Reading the interface of a minibinder and a flavin reductase-like protein

A histidine in a loop of the target, a flavin reductase-like domain protein from a Gammaproteobacteria bacterium, touches two helices of the starting 71-residue minibinder. The binder's third helix runs on across the target's strands and leads into a tail that lies against two tyrosines. All structures and binding effects described here are computed, and none is measured.

Target sequence: MDMIICRNMDPDPVNKEFLRAMRGITSTVTVLSARDGESKEAMTATSVASLSLDPPKMLVCINHEATIHNIMKEGLGFCINILSVGQEGLADVCSVKEREEQRFLEGSWSEFEGIPYNEESQSNMFCNCIKTIEHTTHTIYLGEIIKVFNQGSFKPLLYKDGNYLA

Starting binder: GEEEVRELAEALNEALDTMSDSAIARGFSLAAKVPASEYTEEVIIRLKALQVLAKDKANGIDNGVGFRRNQ

Predicted structure:
């Protein structure tokens, strides 16, 4: 009986091909930034998506192990900083835990209504966190946009298959 | 109906466990067949989050833990 084909019992071929295709999708590099009292945090993120345009809302997914998770809550203001080409250093500093104390020393930071933001970024989307949803190892945060700053030129930092794009 | 809502919950649970595109796609399809509610809105949000996280996983990224694994 040759009906035992164990090699075809691997994960769904469509799932494997989907994951390979996803590596080809270019991502915009962001840094999430927030403050709760004296606690100020930043983290590099690509787990961001538009949720609605009207009213404008974003979602972000944050791993429970990330320090910014400890301050994010409903009612907290936060910023999604879409990085510019040339901000690879900030993206690197904000993506590794051992550099956490350097994050707000990298580049030029300011605040809008108590929300920290990086002045050199392509765009700054200021959000009010309106909802949190626990999602296994991550929390989903829904942000309603309250303000946007944009640079005059358009050179966002992009990322594909583990590399920044120029 | 109740059967479609139960199937939606099952699809969401499978998507949470596996991050498989087939479970995510099934979830979106089932959500379109169920009357809108707070529950179905939350399911849609969770499915969108899984799509974004699947993209990160394919690139070796886990926000705040291990960005730039391909350096």

The histidine is the target's His135, and the tyrosines are its Tyr159 and Tyr164. Each variant changes the binder and is compared with the current lead, which at first is the starting design.

Variant 1. Would glutamine in place of Asn59, together with asparagine in place of Ile61, disrupt binding to the target? Prediction: No, the pair enhances binding. Asn59, in helix 3, only grazes the target's Met22 and Arg23, whereas the longer glutamine hydrogen-bonds to the target's Ser27 and the backbone of Met22 and Ile25. In the tail, Asn61 keeps isoleucine's contact with the target's Tyr159 and adds a hydrogen bond to it. Either change could be responsible, and both enter the current lead.

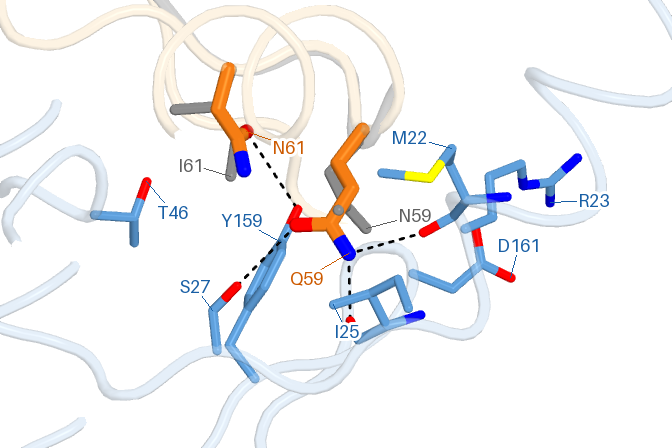
Gln59 and Asn61 near the target's Met22, Ile25, Ser27 and Tyr159, with old side chains gray, new ones orange and target residues blue. The close-ups each come from a single predicted structure, whose polar contacts are dashed; the text counts only contacts that most of the models share.

Variant 2. Does lysine in place of Ala58 make this a better or a worse binder? Prediction: A worse binder. This helix 3 alanine rests against the target's Met22, and lysine reaches Leu19 as well. The extra contact may not repay the cost of bringing a charge to a hydrophobic patch.

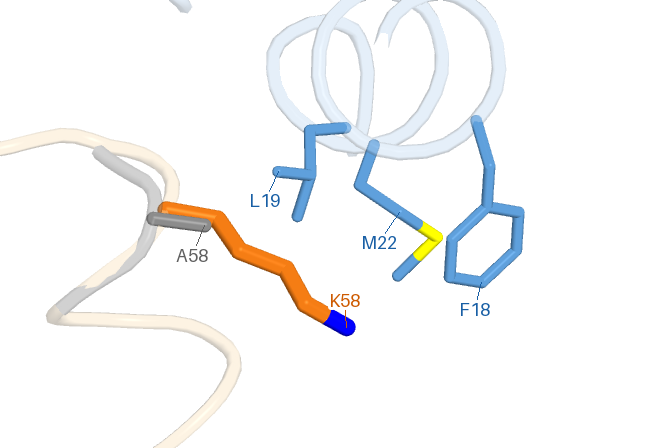
Lysine in place of Ala58, beside the target's Phe18, Leu19 and Met22.

Variant 3. Does tryptophan in place of Gly64 do anything to binding at all? Prediction: Yes, it weakens it. The tail glycine hardly meets the target, while tryptophan lies against the target's Thr44, Thr46 and Ser95 and hydrogen-bonds to Thr46. However, the binder's Gln59 and Asp62 each lose a hydrogen bond, suggesting that the bulky ring unsettles its neighbours.

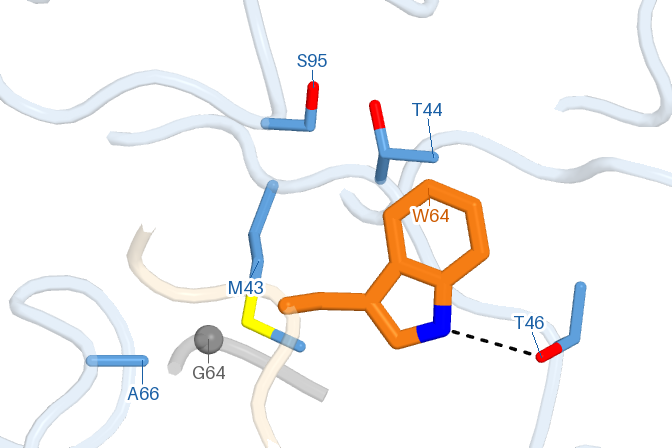
Tryptophan in place of Gly64, with the target's Thr44, Thr46 and Ser95.

Variant 4. If the current lead acquires asparagine in place of Arg69, which way would binding move? Prediction: Downward, most likely. This tail arginine forms a salt bridge with the target's Asp92, hydrogen-bonds to the backbone of Gly162 and leans on Tyr164. The short, neutral asparagine holds no lasting contact, and the binder shifts position. Arginine's reach and charge probably anchor the tail.

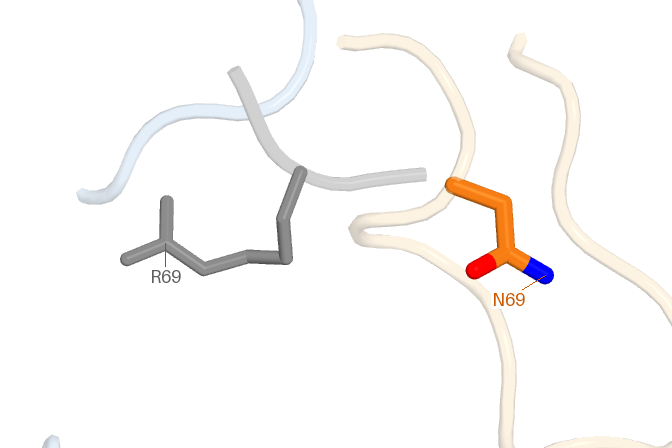
Asparagine in place of Arg69, with the old binder laid onto the new pose and no target residue near enough to draw.

Variant 5. Would leucine in place of Ala49 disrupt binding? Prediction: Yes, binding is severely disrupted. From helix 3, the alanine nestles against the target's Leu59 and Ile140. With leucine, the binder cannot be placed reliably, so its contacts are unknown. A likely reading is that the space fits a methyl group and little more.

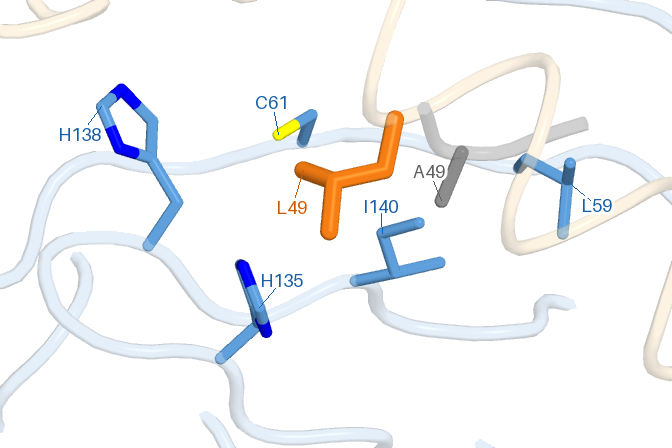
Leucine in place of Ala49, among the target's Leu59, Cys61, His135, His138 and Ile140.

Variant 6. Is the binder better or worse with phenylalanine in place of Lys48? Prediction: Neither; it stays comparable. The helix 3 lysine hydrogen-bonds to the backbone of the target's Ser50, and phenylalanine exchanges that bond for hydrophobic contact with the target's Leu51. The trade appears roughly even, and the current lead keeps lysine.

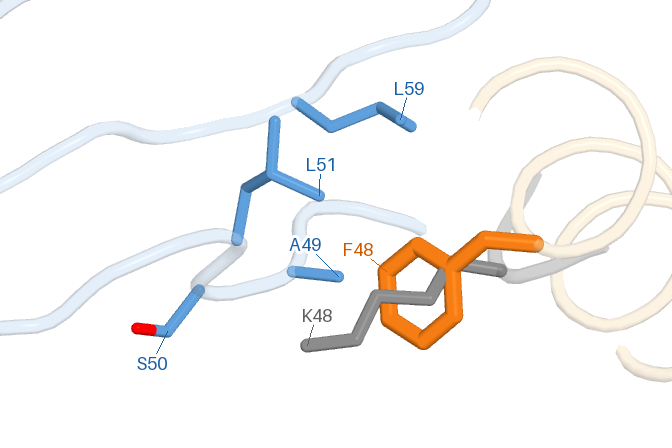
Phenylalanine in place of Lys48, near the target's Ser50, Leu51 and Leu59.

Variant 7. Does phenylalanine in place of Asp62 affect binding? Prediction: Yes, it weakens it. This tail aspartate hydrogen-bonds to the target's Asn63 and His138. Phenylalanine can make neither bond and settles against the target's Tyr159 instead, while the whole binder shifts and its Asn61 loses the hydrogen bond to that tyrosine. The aspartate's polar contacts seem to hold the tail in register.

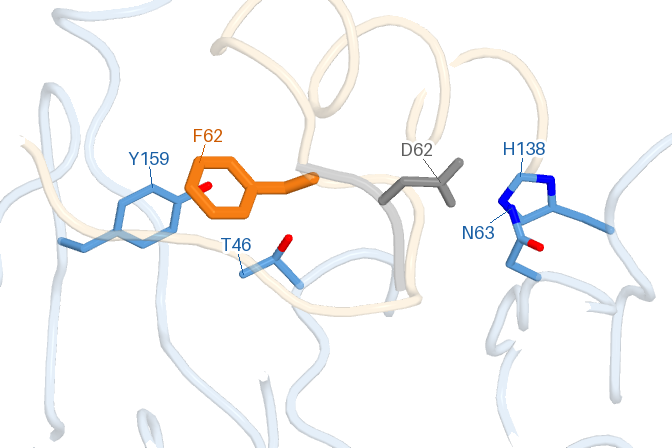
Phenylalanine in place of Asp62, with the target's Asn63, His138 and Tyr159.

Variant 8. Suppose the current lead takes methionine in place of Ala58: where would binding go? Prediction: Probably nowhere; it stays flat. Methionine extends alanine's contact with the target's Met22 to Phe18 and Leu19. Both methionine and lysine here cost the binder's Lys55 its contact with Met22, so charge is the likelier reason that only lysine does harm. Alanine stays.

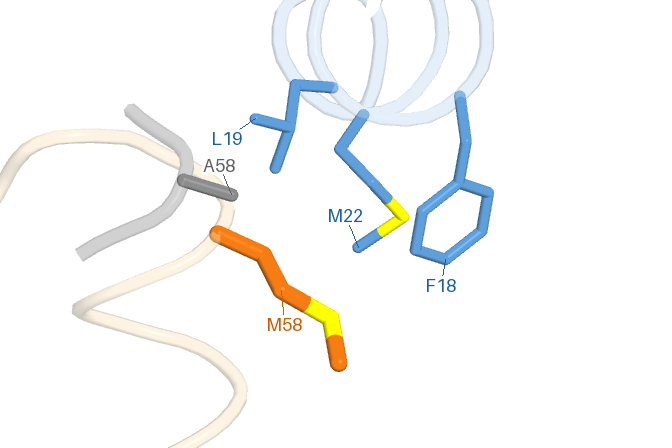
Methionine in place of Ala58, beside the target's Phe18, Leu19 and Met22.

Variant 9. Would valine in place of Ala54 disrupt binding? Prediction: No, it enhances binding. Neither side chain at this helix 3 position keeps steady contact with the target. Elsewhere, the binder's Asn61 and Phe67 gain contact with the target's Thr46, while its Asp56 loses some contact with Thr46 and Ser47. These mixed shifts do not clearly explain the gain. Val54 joins the current lead.

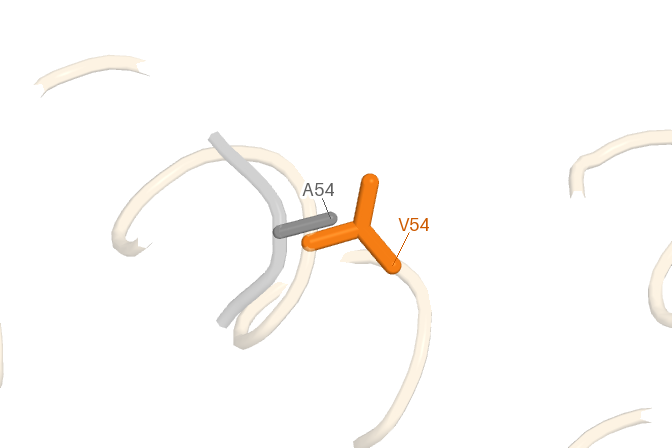
Valine in place of Ala54, with no target residue near enough to draw.

Variant 10. Do leucine in place of Lys48 and glutamate in place of Asp62 make a better or a worse binder? Prediction: A much worse binder. Lys48 now rests on the target's Leu51, which leucine only brushes. Glutamate keeps aspartate's charge but loses the hydrogen bonds to the target's Asn63 and His138, and the binder's own Asn63 lets go of the backbone of the target's Thr46 and Ser47. The earlier variants at these positions make position 62 the likelier cause, but this pair cannot settle it.

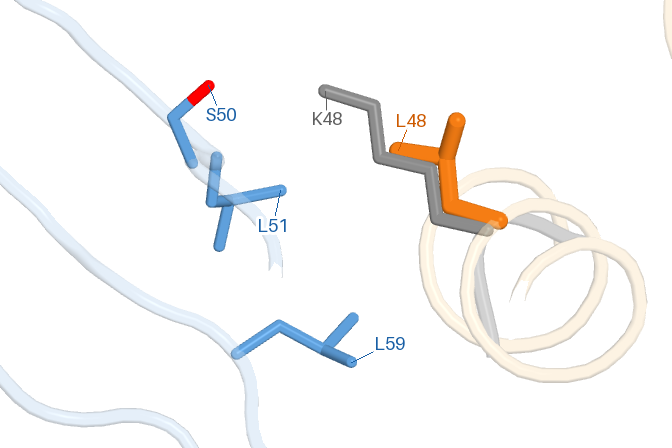
Leucine in place of Lys48, near the target's Ser50, Leu51 and Leu59.

Variant 11. Does lysine in place of Gln59 matter to binding at all? Prediction: Yes, it weakens it greatly. Glutamine hydrogen-bonds to the backbone of the target's Met22 and Ile25. Lysine still touches both residues and bonds to the target's Ser27, but the backbone bonds disappear. A neutral amide of the right length probably suits this spot better than a charged tip.

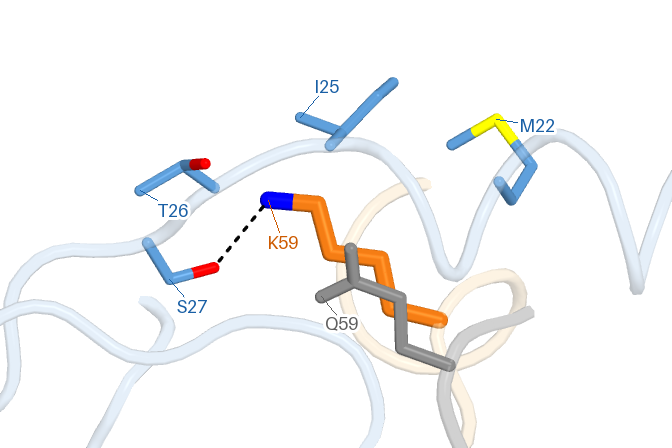
Lysine in place of Gln59, with the target's Met22, Ile25, Thr26 and Ser27.

Variant 12. If the current lead acquires serine in place of Asn13, which way would binding move? Prediction: Probably nowhere; it stays flat. Neither small polar residue at this helix 1 position holds on to the target, and the rest of the interface is unchanged. Asparagine stays.

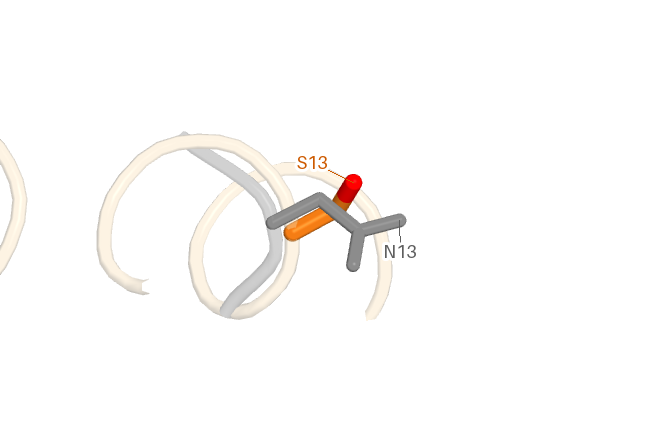
Serine in place of Asn13, with no target residue close enough to show.

Variant 13. Would arginine in place of Glu42 disrupt binding? Prediction: Yes, binding suffers. Both residues reach from helix 3 to the target's Ile133, but arginine also brings a positive charge close to the target's Lys131. Repulsion between the two is the likely cause.

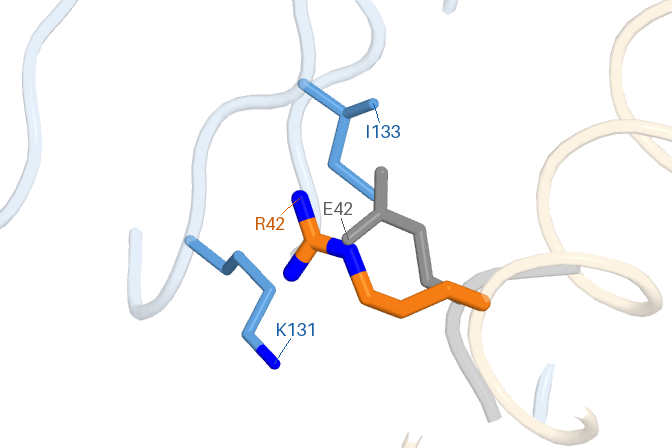
Arginine in place of Glu42, beside the target's Lys131 and Ile133.

Variant 14. Is the binder better or worse with glutamate in place of Asp17? Prediction: Neither; it stays comparable. The change lengthens a helix 1 side chain while keeping its charge, and neither version makes lasting contact with the target. The binder's Asn63 picks up the target's Met43 without evident benefit, and the current lead keeps aspartate.

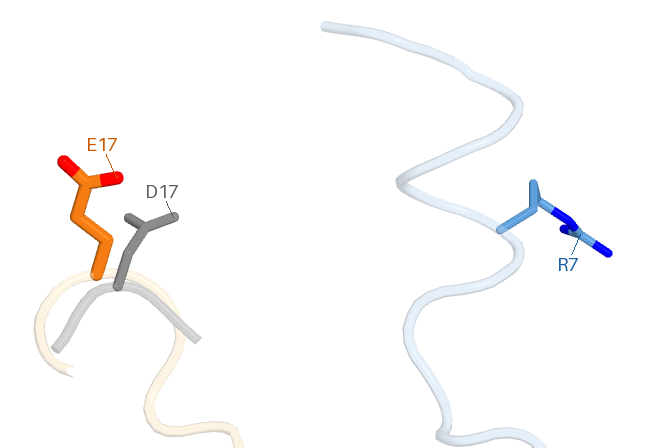
Glutamate in place of Asp17, with the target's Arg7.

Variant 15. Does tyrosine in place of Phe67 do anything to binding? Prediction: Yes, it weakens it. This tail phenylalanine sits among the target's Thr44, Thr46, Ser95, Tyr159 and Tyr164. Tyrosine gains a hydrogen bond to Tyr164 but loses touch with Thr46 and Ser95, and the binder's Arg68 and Arg69 each lose a contact. Making room for the hydroxyl may displace the ring and the tail with it.

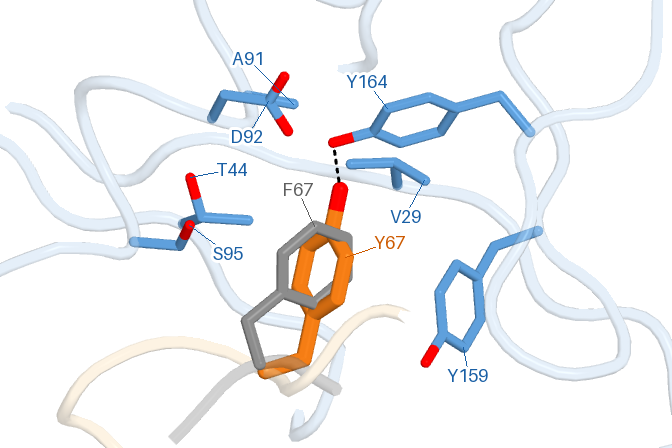
Tyrosine in place of Phe67, among the target's Thr44, Ser95, Tyr159 and Tyr164.

Variant 16. Suppose the current lead takes glutamate in place of Arg6: where would binding go? Prediction: Upward, most likely, and by a large margin. Neither residue at this helix 1 position has steady contact with the target. Further along the helix, however, Asn13 and Leu16 come to rest on the target's His135 and Asp17 hydrogen-bonds to it, while the binder's Leu50 leaves it. The charge reversal may help helix 1 settle there, though the contacts do not show how. Glu6 is kept.

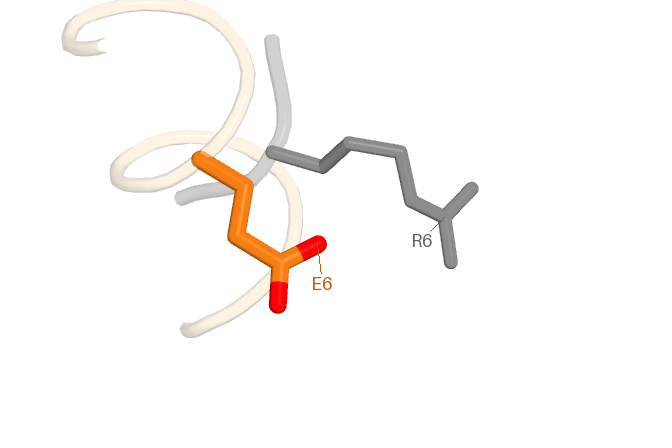
Glutamate in place of Arg6, with the old binder laid onto the new pose and no target residue near enough to draw.

The best design is variant 16, which carries Glu6, Val54, Gln59 and Asn61. It is predicted to bind far better than the starting design, and its interface is modelled with confidence.

Final binder: GEEEVEELAEALNEALDTMSDSAIARGFSLAAKVPASEYTEEVIIRLKALQVLVKDKAQGNDNGVGFRRNQ

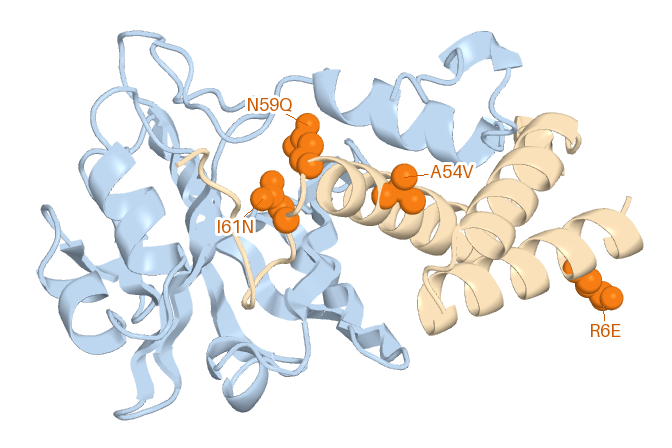
The final complex, with the target pale blue, the binder pale orange and the side chains that differ from the start shown as orange spheres.

What does this target want from a binder? Along helix 3, the predictions favor a small side chain at position 49, against the target's Leu59 and Ile140, and glutamine at 59 to reach the target's backbone. Position 58 tolerates alanine or methionine, and 48 lysine or phenylalanine. The binder's hydrophobic Ile45 and Leu53 and hydrogen-bonding Asp56 also carry the modelled interface, although no variant tests them.

In the tail, the predictions favor aspartate at 62 for the target's Asn63 and His138, glycine at 64, phenylalanine at 67 between the target's tyrosines, and arginine at 69 for its Asp92. Asn61 bonds to the target's Tyr159, but is only introduced alongside Gln59. Glu6 and Val54 appear to help indirectly, the former with helix 1 lying against the target's His135.

The predictions argue against extra bulk at binder positions 49 and 64, positive charge at 42, 58 and 59, a hydroxyl on the ring at 67, and giving up the polar contacts at 62 and 69.